Student: What surface of the target, a TIGR03066 family protein from Gemmataceae, does this 73-residue minibinder cover?

Target: MSRLFSLSLLILSLSTAITLAQEKLDPKKLLGKWEPVDSKLTNLTLEFADKGKWTLTVEIMGKTEKAEGTYKLDGNKLEVTIAFAGQEQKEVLTVKKLTDTEFVTTDSKGKDEAFRRKK

Starting binder: NEFAEEVIEALGYYERFLMRQGEKMIERNAKKSPEAALKAIEQFEKEYKRFKKFAASILKDLREYLEEEAEEQ

Predicted starting complex, target first:
Amino acid sequence: MSRLFSLSLLILSLSTAITLAQEKLDPKKLLGKWEPVDSKLTNLTLEFADKGKWTLTVEIMGKTEKAEGTYKLDGNKLEVTIAFAGQEQKEVLTVKKLTDTEFVTTDSKGKDEAFRRKK
Amino acid sequence: NEFAEEVIEALGYYERFLMRQGEKMIERNAKKSPEAALKAIEQFEKEYKRFKKFAASILKDLREYLEEEAEEQ
């Protein structure tokens, strides 16, 4: 019985901390080009542009593929629309970090992705 | 070869992105009906075929690069 109470208290504590950490971020810091931090992938560019538009560009050996959509940053929630297969798909990400050089998100399944600013 | 590894990593990143989008599309349409799910699978197959052409073109060029490098050694 005591282990079940301890787990419940831990889960409640995590939920409370997440809720209280929700804050507004500076949307202007999101603008520009980003690349994943966990690899040497100079071939990948995530760009957030004016008018709520984003692109992901993959350029490998002179060949290019792109994905695109729209975004809106509301507090620490990044709402994205992704154009795929003639349909639009929506996702809400939580922004864990946004500075002039770092950008970290968590998806609805708890998967983190980190980016560094690209020049 | 480090360059070859970087090429494979970049292809893998893009493939995982496409697979994630395909999964979401199929799951959403499956909630509507089995017929919508089947259509979503068909649409995803077209997108994945496009990726396979892209990857095959890159892997062909990568093979030629590695063959040329091996001949120079």
């Amino acid at each position: 019985m005591s282990r079940l109470f301890s787990l419940s208290l831990l889960i409640l504590s995590l939920s409370t901390a997440i809720t209280l950490a929700q804050e507004k971020l500076d949307p202007k810091k999101l603008l520009g080009k980003w690349e994943p931090v966990d690899s040497k992938l100079t071939n990948l560019t995530l760009e957030f542009a004016d008018k709520g538009k984003w692109t992901l560009t993959v350029e490998i050996m002179g060949k290019t593929e792109k994905a695109e959509g729209t975004y809106k940053l509301d507090g620490n929630k990044l709402e994205v629309t992704i154009a795929f297969a003639g349909q639009e798909q929506k996702e809400v990400l939580t922004v864990k970090k946004l500075t002039d050089t770092e950008f970290v998100t968590t998806d609805s399944k708890g998967k983190d992705e980190a980016f560094r600013r690209k020049k | 070869n480090e360059f070859a590894e970087e090429v494979i990593e970049a292809l893998g990143y893009y493939e995982r992105f496409l697979m994630r989008q395909g999964e979401k599309m199929i799951e959403r349409n499956a909630k509507k009906s089995p017929e919508a799910a089947l259509k979503a699978i068909e649409q995803f197959e077209k997108e994945y075929k496009r990726f396979k052409k892209f990857a095959a073109s890159i892997l062909k060029d990568l093979r030629e690069y590695l063959e040329e490098e091996a001949e120079e050694q």

Tutor: Its two helices lie across a surface made mostly of strands. The target offers hydrophobic side chains such as Leu56, Val58, Ile60 and Phe84, alongside polar ones such as Lys63, Glu65, Gln89 and Glu91. All structures and binding effects here are computed, presumably sensible estimates rather than measurements.

Student: The starting binder is our current lead, then. What do Glu23Tyr and Phe54Ala do?

Tutor: The pair gives a poorer predicted binder. Phe54, on helix 2, rests against target Lys63, Thr64 and Glu65, which alanine can hardly reach. Tyr23, on helix 1, finds no lasting partner. Lost packing may contribute, but neither replacement is tested alone.

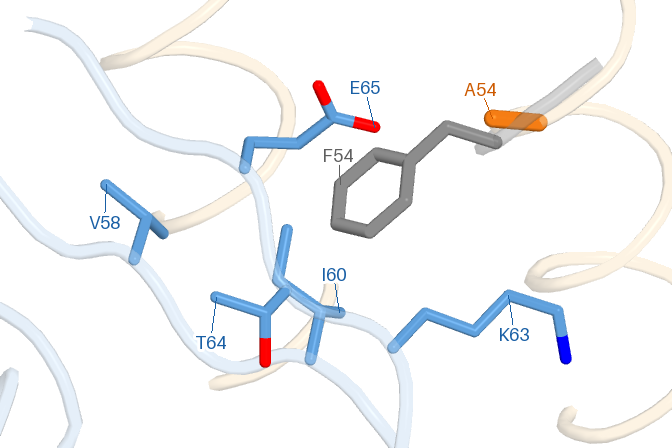
Phe54Ala near target Lys63, Thr64 and Glu65, with the old side chain gray, the new one orange and target residues blue. The close-ups each come from a single predicted structure, whose polar contacts are dashed; the description keeps to bonds found in a majority of the models.

Student: What about Gln21Leu on helix 1?

Tutor: It scores level with the current lead and is not kept. Leucine preserves the packing against target Ile82 and Phe84 and the backbone hydrogen bond to Gln89. The side-chain bond to Gln89 goes, suggesting that it is dispensable.

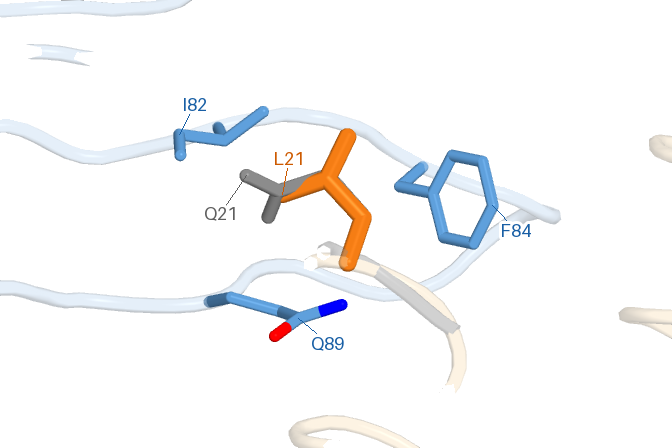
Gln21Leu beside target Ile82, Phe84 and Gln89.

Student: And Glu2Pro, Leu11Met, Leu18Asn and Ile58Met together?

Tutor: That step scores below the current lead. Met11 only grazes target Ile60, where leucine sits snugly, and Pro2 has no stable contact. Asn18 reaches target Phe84, while Met58 keeps isoleucine's partners. Binder Phe54 and Ser57 also lose target Lys63, so looser packing in this region is one possible cause.

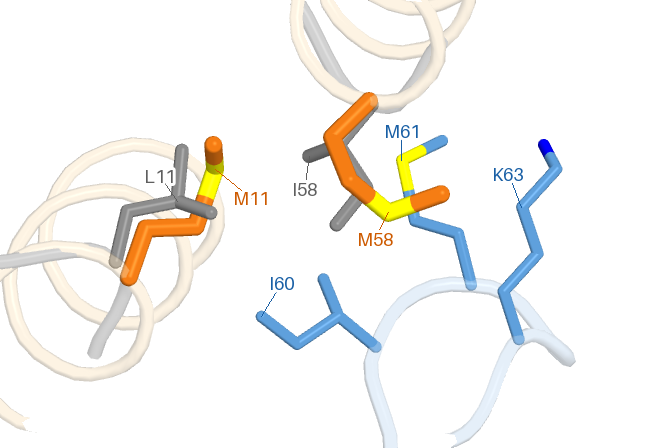
Ile58Met and Leu11Met near target Ile60, Met61 and Lys63.

Student: How do Glu2Gln and Ala10Gly fare?

Tutor: Predicted binding is essentially unchanged, so the current lead stays. Position 2 has little contact to lose. Ala10 nestles against target Asn43 and Ile60, whereas glycine just brushes Leu41, Val58 and Ile60. The methyl group seems unnecessary.

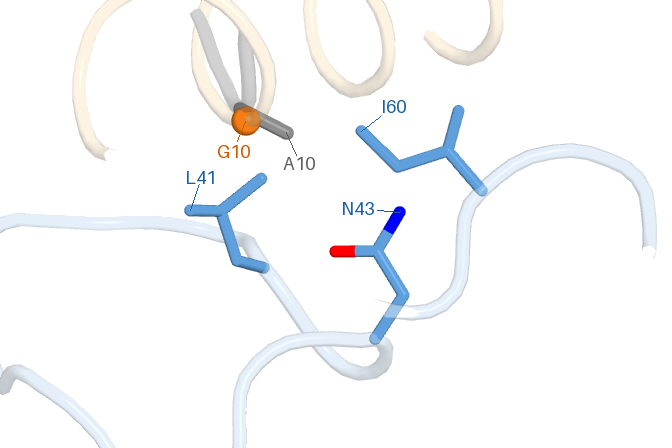
Ala10Gly with target Leu41, Asn43 and Ile60.

Student: What happens with Arg28Lys?

Tutor: It scores about the same and is set aside. Arginine hydrogen-bonds to target Gln87 and Gln89, and lysine to Gln87 and the Glu88 backbone. One long, flexible donor apparently stands in for another.

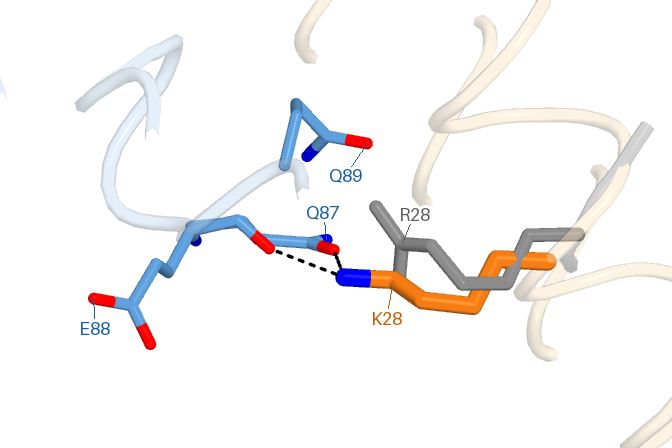
Arg28Lys beside target Gln87, Glu88 and Gln89.

Student: And Ile8Leu with Lys24Met, both on helix 1?

Tutor: This is a better predicted binder and becomes the current lead. Position 8 has no lasting target contact either way. At 24, a salt bridge to target Glu91 gives way to packing against the same residue. Exposed salt bridges often yield little because water competes for the charges, which may explain this, though Leu8 could also help the helix.

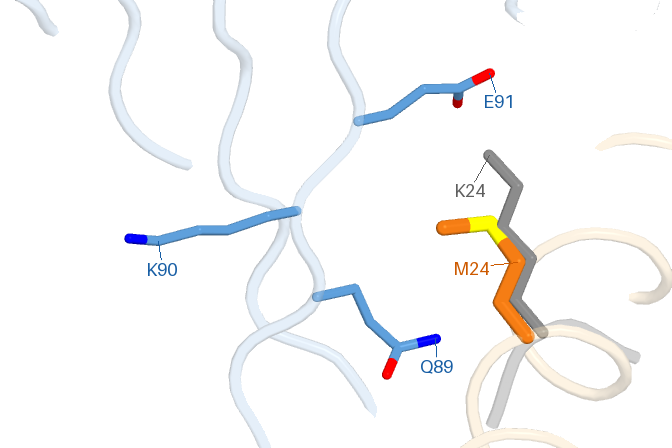
Lys24Met near target Gln89, Lys90 and Glu91.

Student: What does Glu5Asp do?

Tutor: The result is a tie, and Glu5 stays. Glutamate only skims target Lys40, and the shorter aspartate has no steady partner, so little changes at the interface.

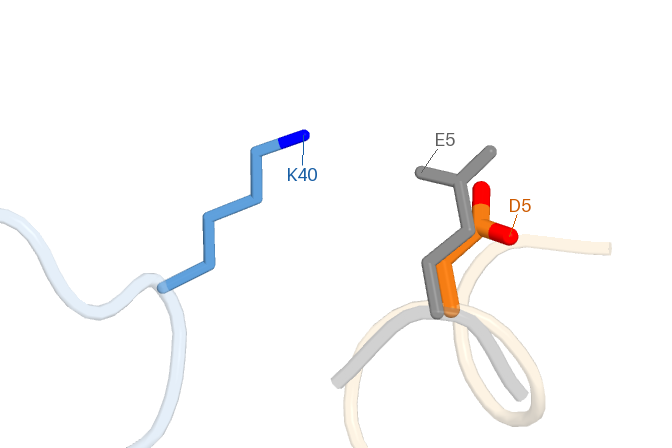
Glu5Asp near target Lys40.

Student: How about Tyr14Trp on helix 1?

Tutor: It scores above the current lead and is carried forward. Tyrosine covers target Val58 and Glu65. Tryptophan keeps both and adds Leu56, Lys66 and Ala67. As the only replacement it earns the credit, probably because its larger ring covers more of the strand surface.

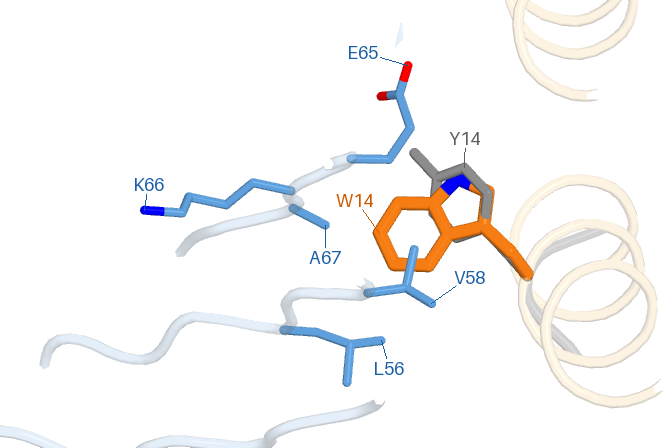
Tyr14Trp against target Leu56, Val58, Glu65, Lys66 and Ala67.

Student: What does Arg28Lys do in this background?

Tutor: Again it scores level, and arginine stays. Lysine hydrogen-bonds to both of arginine's partners, target Gln87 and Gln89, and adds the Glu88 backbone. However, it no longer packs against Gln89, and binder Gln21 loses a hydrogen bond there.

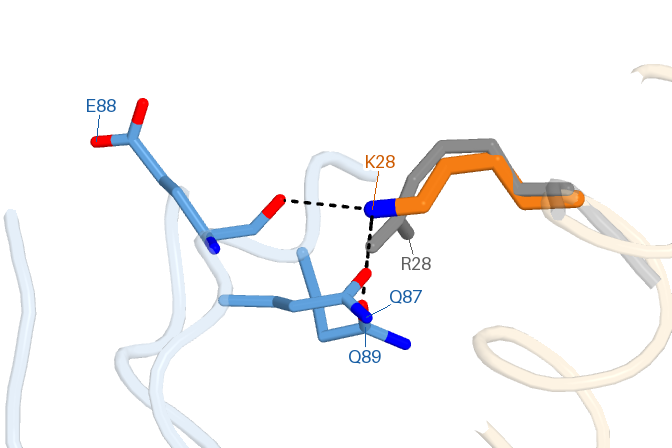
Arg28Lys with target Gln87, Glu88 and Gln89.

Student: What comes of Tyr13Phe, Arg20Tyr, Arg28Gln and Ser57His?

Tutor: They make a poorer predicted binder. Phe13 keeps target Leu41 and Leu44 and gains Leu56, but lacks the hydroxyl that bonds to Glu113. Tyr20 trades a salt bridge with target Glu91 for a hydrogen bond and packing. Gln28 loses arginine's hydrogen bonds, and His57 leaves target Lys63. The polar losses may add up, but their shares cannot be separated.

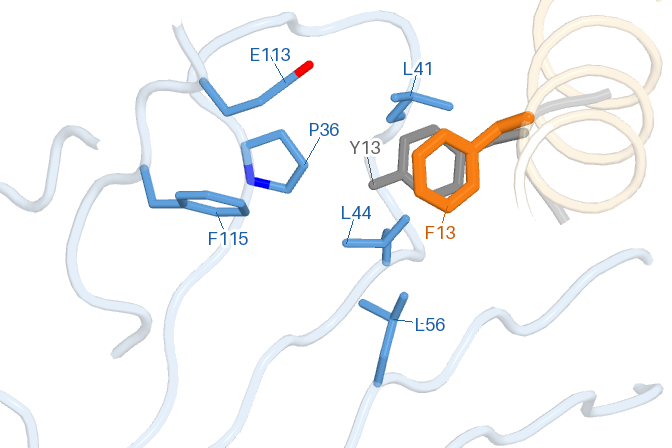
Tyr13Phe among target Leu41, Leu44, Leu56 and Glu113.

Student: And Glu6Ser, Glu9Ala, Ala10Gly and Ile58Val?

Tutor: Together they score above the current lead, and all four are kept. Where Glu6 simply leans on target Lys40, serine hydrogen-bonds to the Lys40 backbone and Thr42, with a backbone bond to Asn43. Position 9 shifts from target Leu41 to Lys40, Gly10 makes only faint contacts, and binder Val58 retains target Ile60 and Lys63. Smaller side chains may let helix 1 settle against this loop, although glycine brings no gain in its earlier pairing.

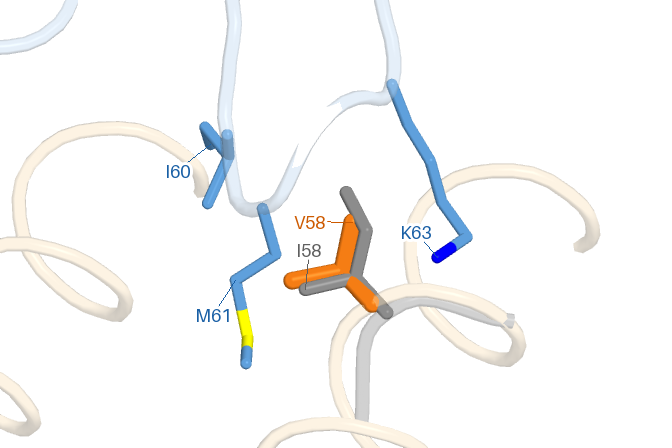
Ile58Val beside target Ile60, Met61 and Lys63.

Student: What about Leu11Trp?

Tutor: Tryptophan here makes a poorer predicted binder. It scarcely reaches target Ile60, leucine's packing partner. Binder Trp14 also loses target Leu56, and binder Phe54 loses target Val58 and Thr64. The ring probably fits badly and disturbs its neighbours.

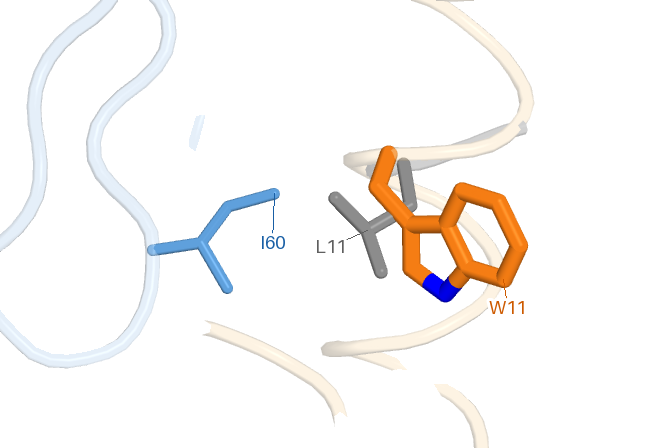
Leu11Trp near target Ile60.

Student: How do Ala9Val and Asp61Tyr turn out?

Tutor: They score far below the current lead. Val9 keeps target Lys40 and adds Leu41. On helix 2, Tyr61 lies against target Met61 and Lys63 but cannot form aspartate's salt bridge to that lysine. The lost charge pair is a plausible cause, though valine also suits helices less well than alanine.

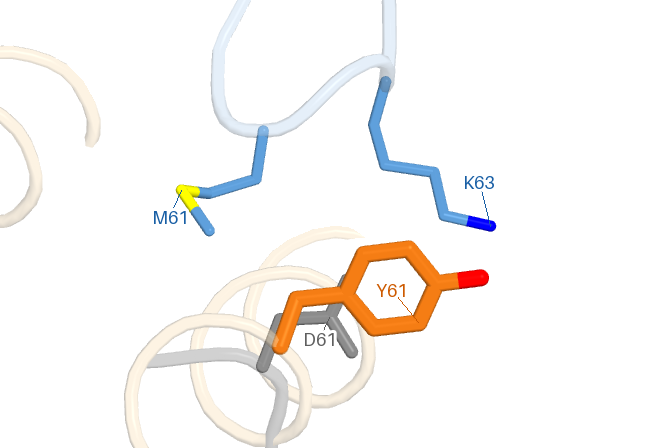
Asp61Tyr with target Met61 and Lys63.

Student: What follows from Phe3Ala, Phe17Glu, Asn29Gly and Phe44Arg?

Tutor: The result is a much poorer predicted binder. Three rings leave their target partners: Phe3 leaves Met61, Phe17 leaves Leu56 and Ala67, and Phe44 leaves Phe84. Glu17 puts a negative charge near target Glu91, and Gly29 drops a hydrogen bond to target Gln87. Lost hydrophobic cover and repulsion probably both contribute.

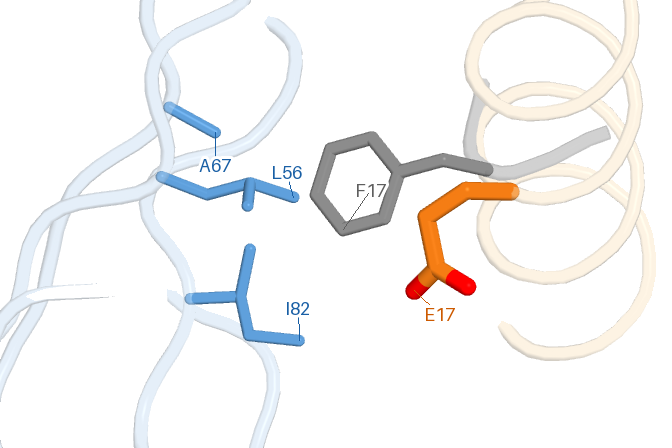
Phe17Glu near target Leu56, Ala67 and Ile82.

Student: And Leu11Ile, Phe17Ala, Glu23Met and Phe54Asp?

Tutor: This step scores far below the current lead. Ala17 and Asp54 lose the rings' contacts with the target strands, Ile11 only grazes target Ile60, and Met23 gives up a salt bridge to target Lys109. Binder Tyr13 and Trp14 lose contacts too, suggesting widespread loosening.

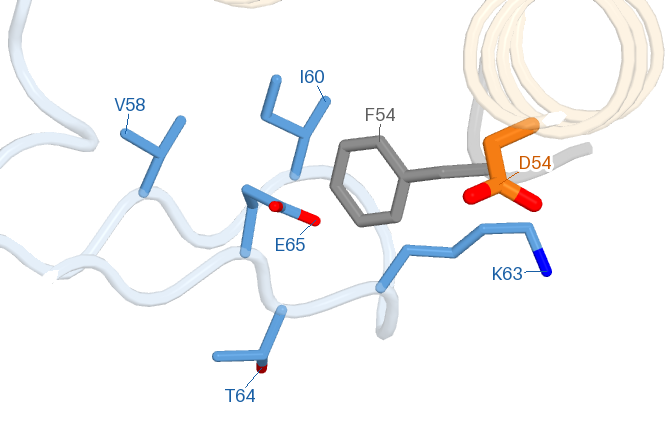
Phe54Asp near target Val58, Lys63, Thr64 and Glu65.

Student: What about Phe54Thr with Tyr65Val?

Tutor: They score on a par with the current lead, which stays. Of the ring's four target partners, threonine keeps only Lys63, while position 65 merely brushes target Met61 either way. New contacts, including a hydrogen bond from binder Trp14 to target Glu65, may compensate. A ring at 54 therefore seems not to be essential.

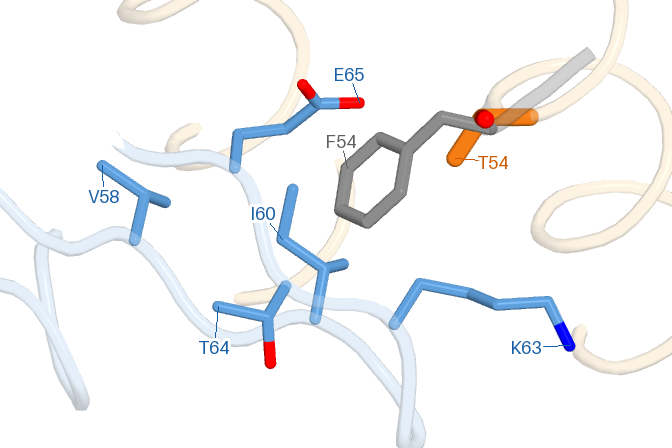
Phe54Thr near target Val58, Lys63, Thr64 and Glu65.

Student: Which design comes out best overall?

Tutor: The one carrying Glu6Ser, Ile8Leu, Glu9Ala, Ala10Gly, Tyr14Trp, Lys24Met and Ile58Val. It is a far better predicted binder than the start, with a confidently modelled interface.

Final binder: NEFAESVLAGLGYWERFLMRQGEMMIERNAKKSPEAALKAIEQFEKEYKRFKKFAASVLKDLREYLEEEAEEQ

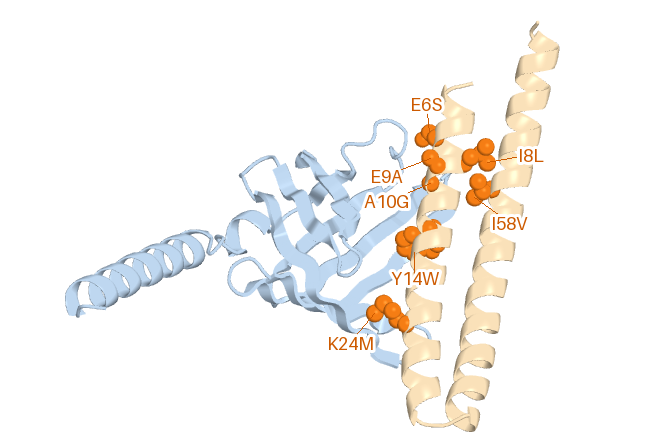
The final complex, with the target pale blue, the binder pale orange and side chains that differ from the start as orange spheres.

Student: So what does this target want from a binder?

Tutor: The predictions favor hydrophobic cover shaped to the strands. The clearest cases are tryptophan at binder position 14, over target Leu56, Val58 and Ala67, and leucine at 11, against target Ile60. Grouped replacements also support keeping phenylalanines at 3, 17 and 44.

Around that core, again on grouped evidence, they favor serine at 6 and small residues at 9 and 10 beside the target's Lys40 loop, and methionine at 24. They also support binder Tyr13 for target Glu113, binder Asp61 for target Lys63, and arginine or lysine at 28 for target Gln87. Position 21 accepts leucine, and 54 accepts threonine, at least alongside Val65.

The predictions argue against extra bulk at 11, a negative charge at 17 near target Glu91, and stripping several aromatic contacts at once.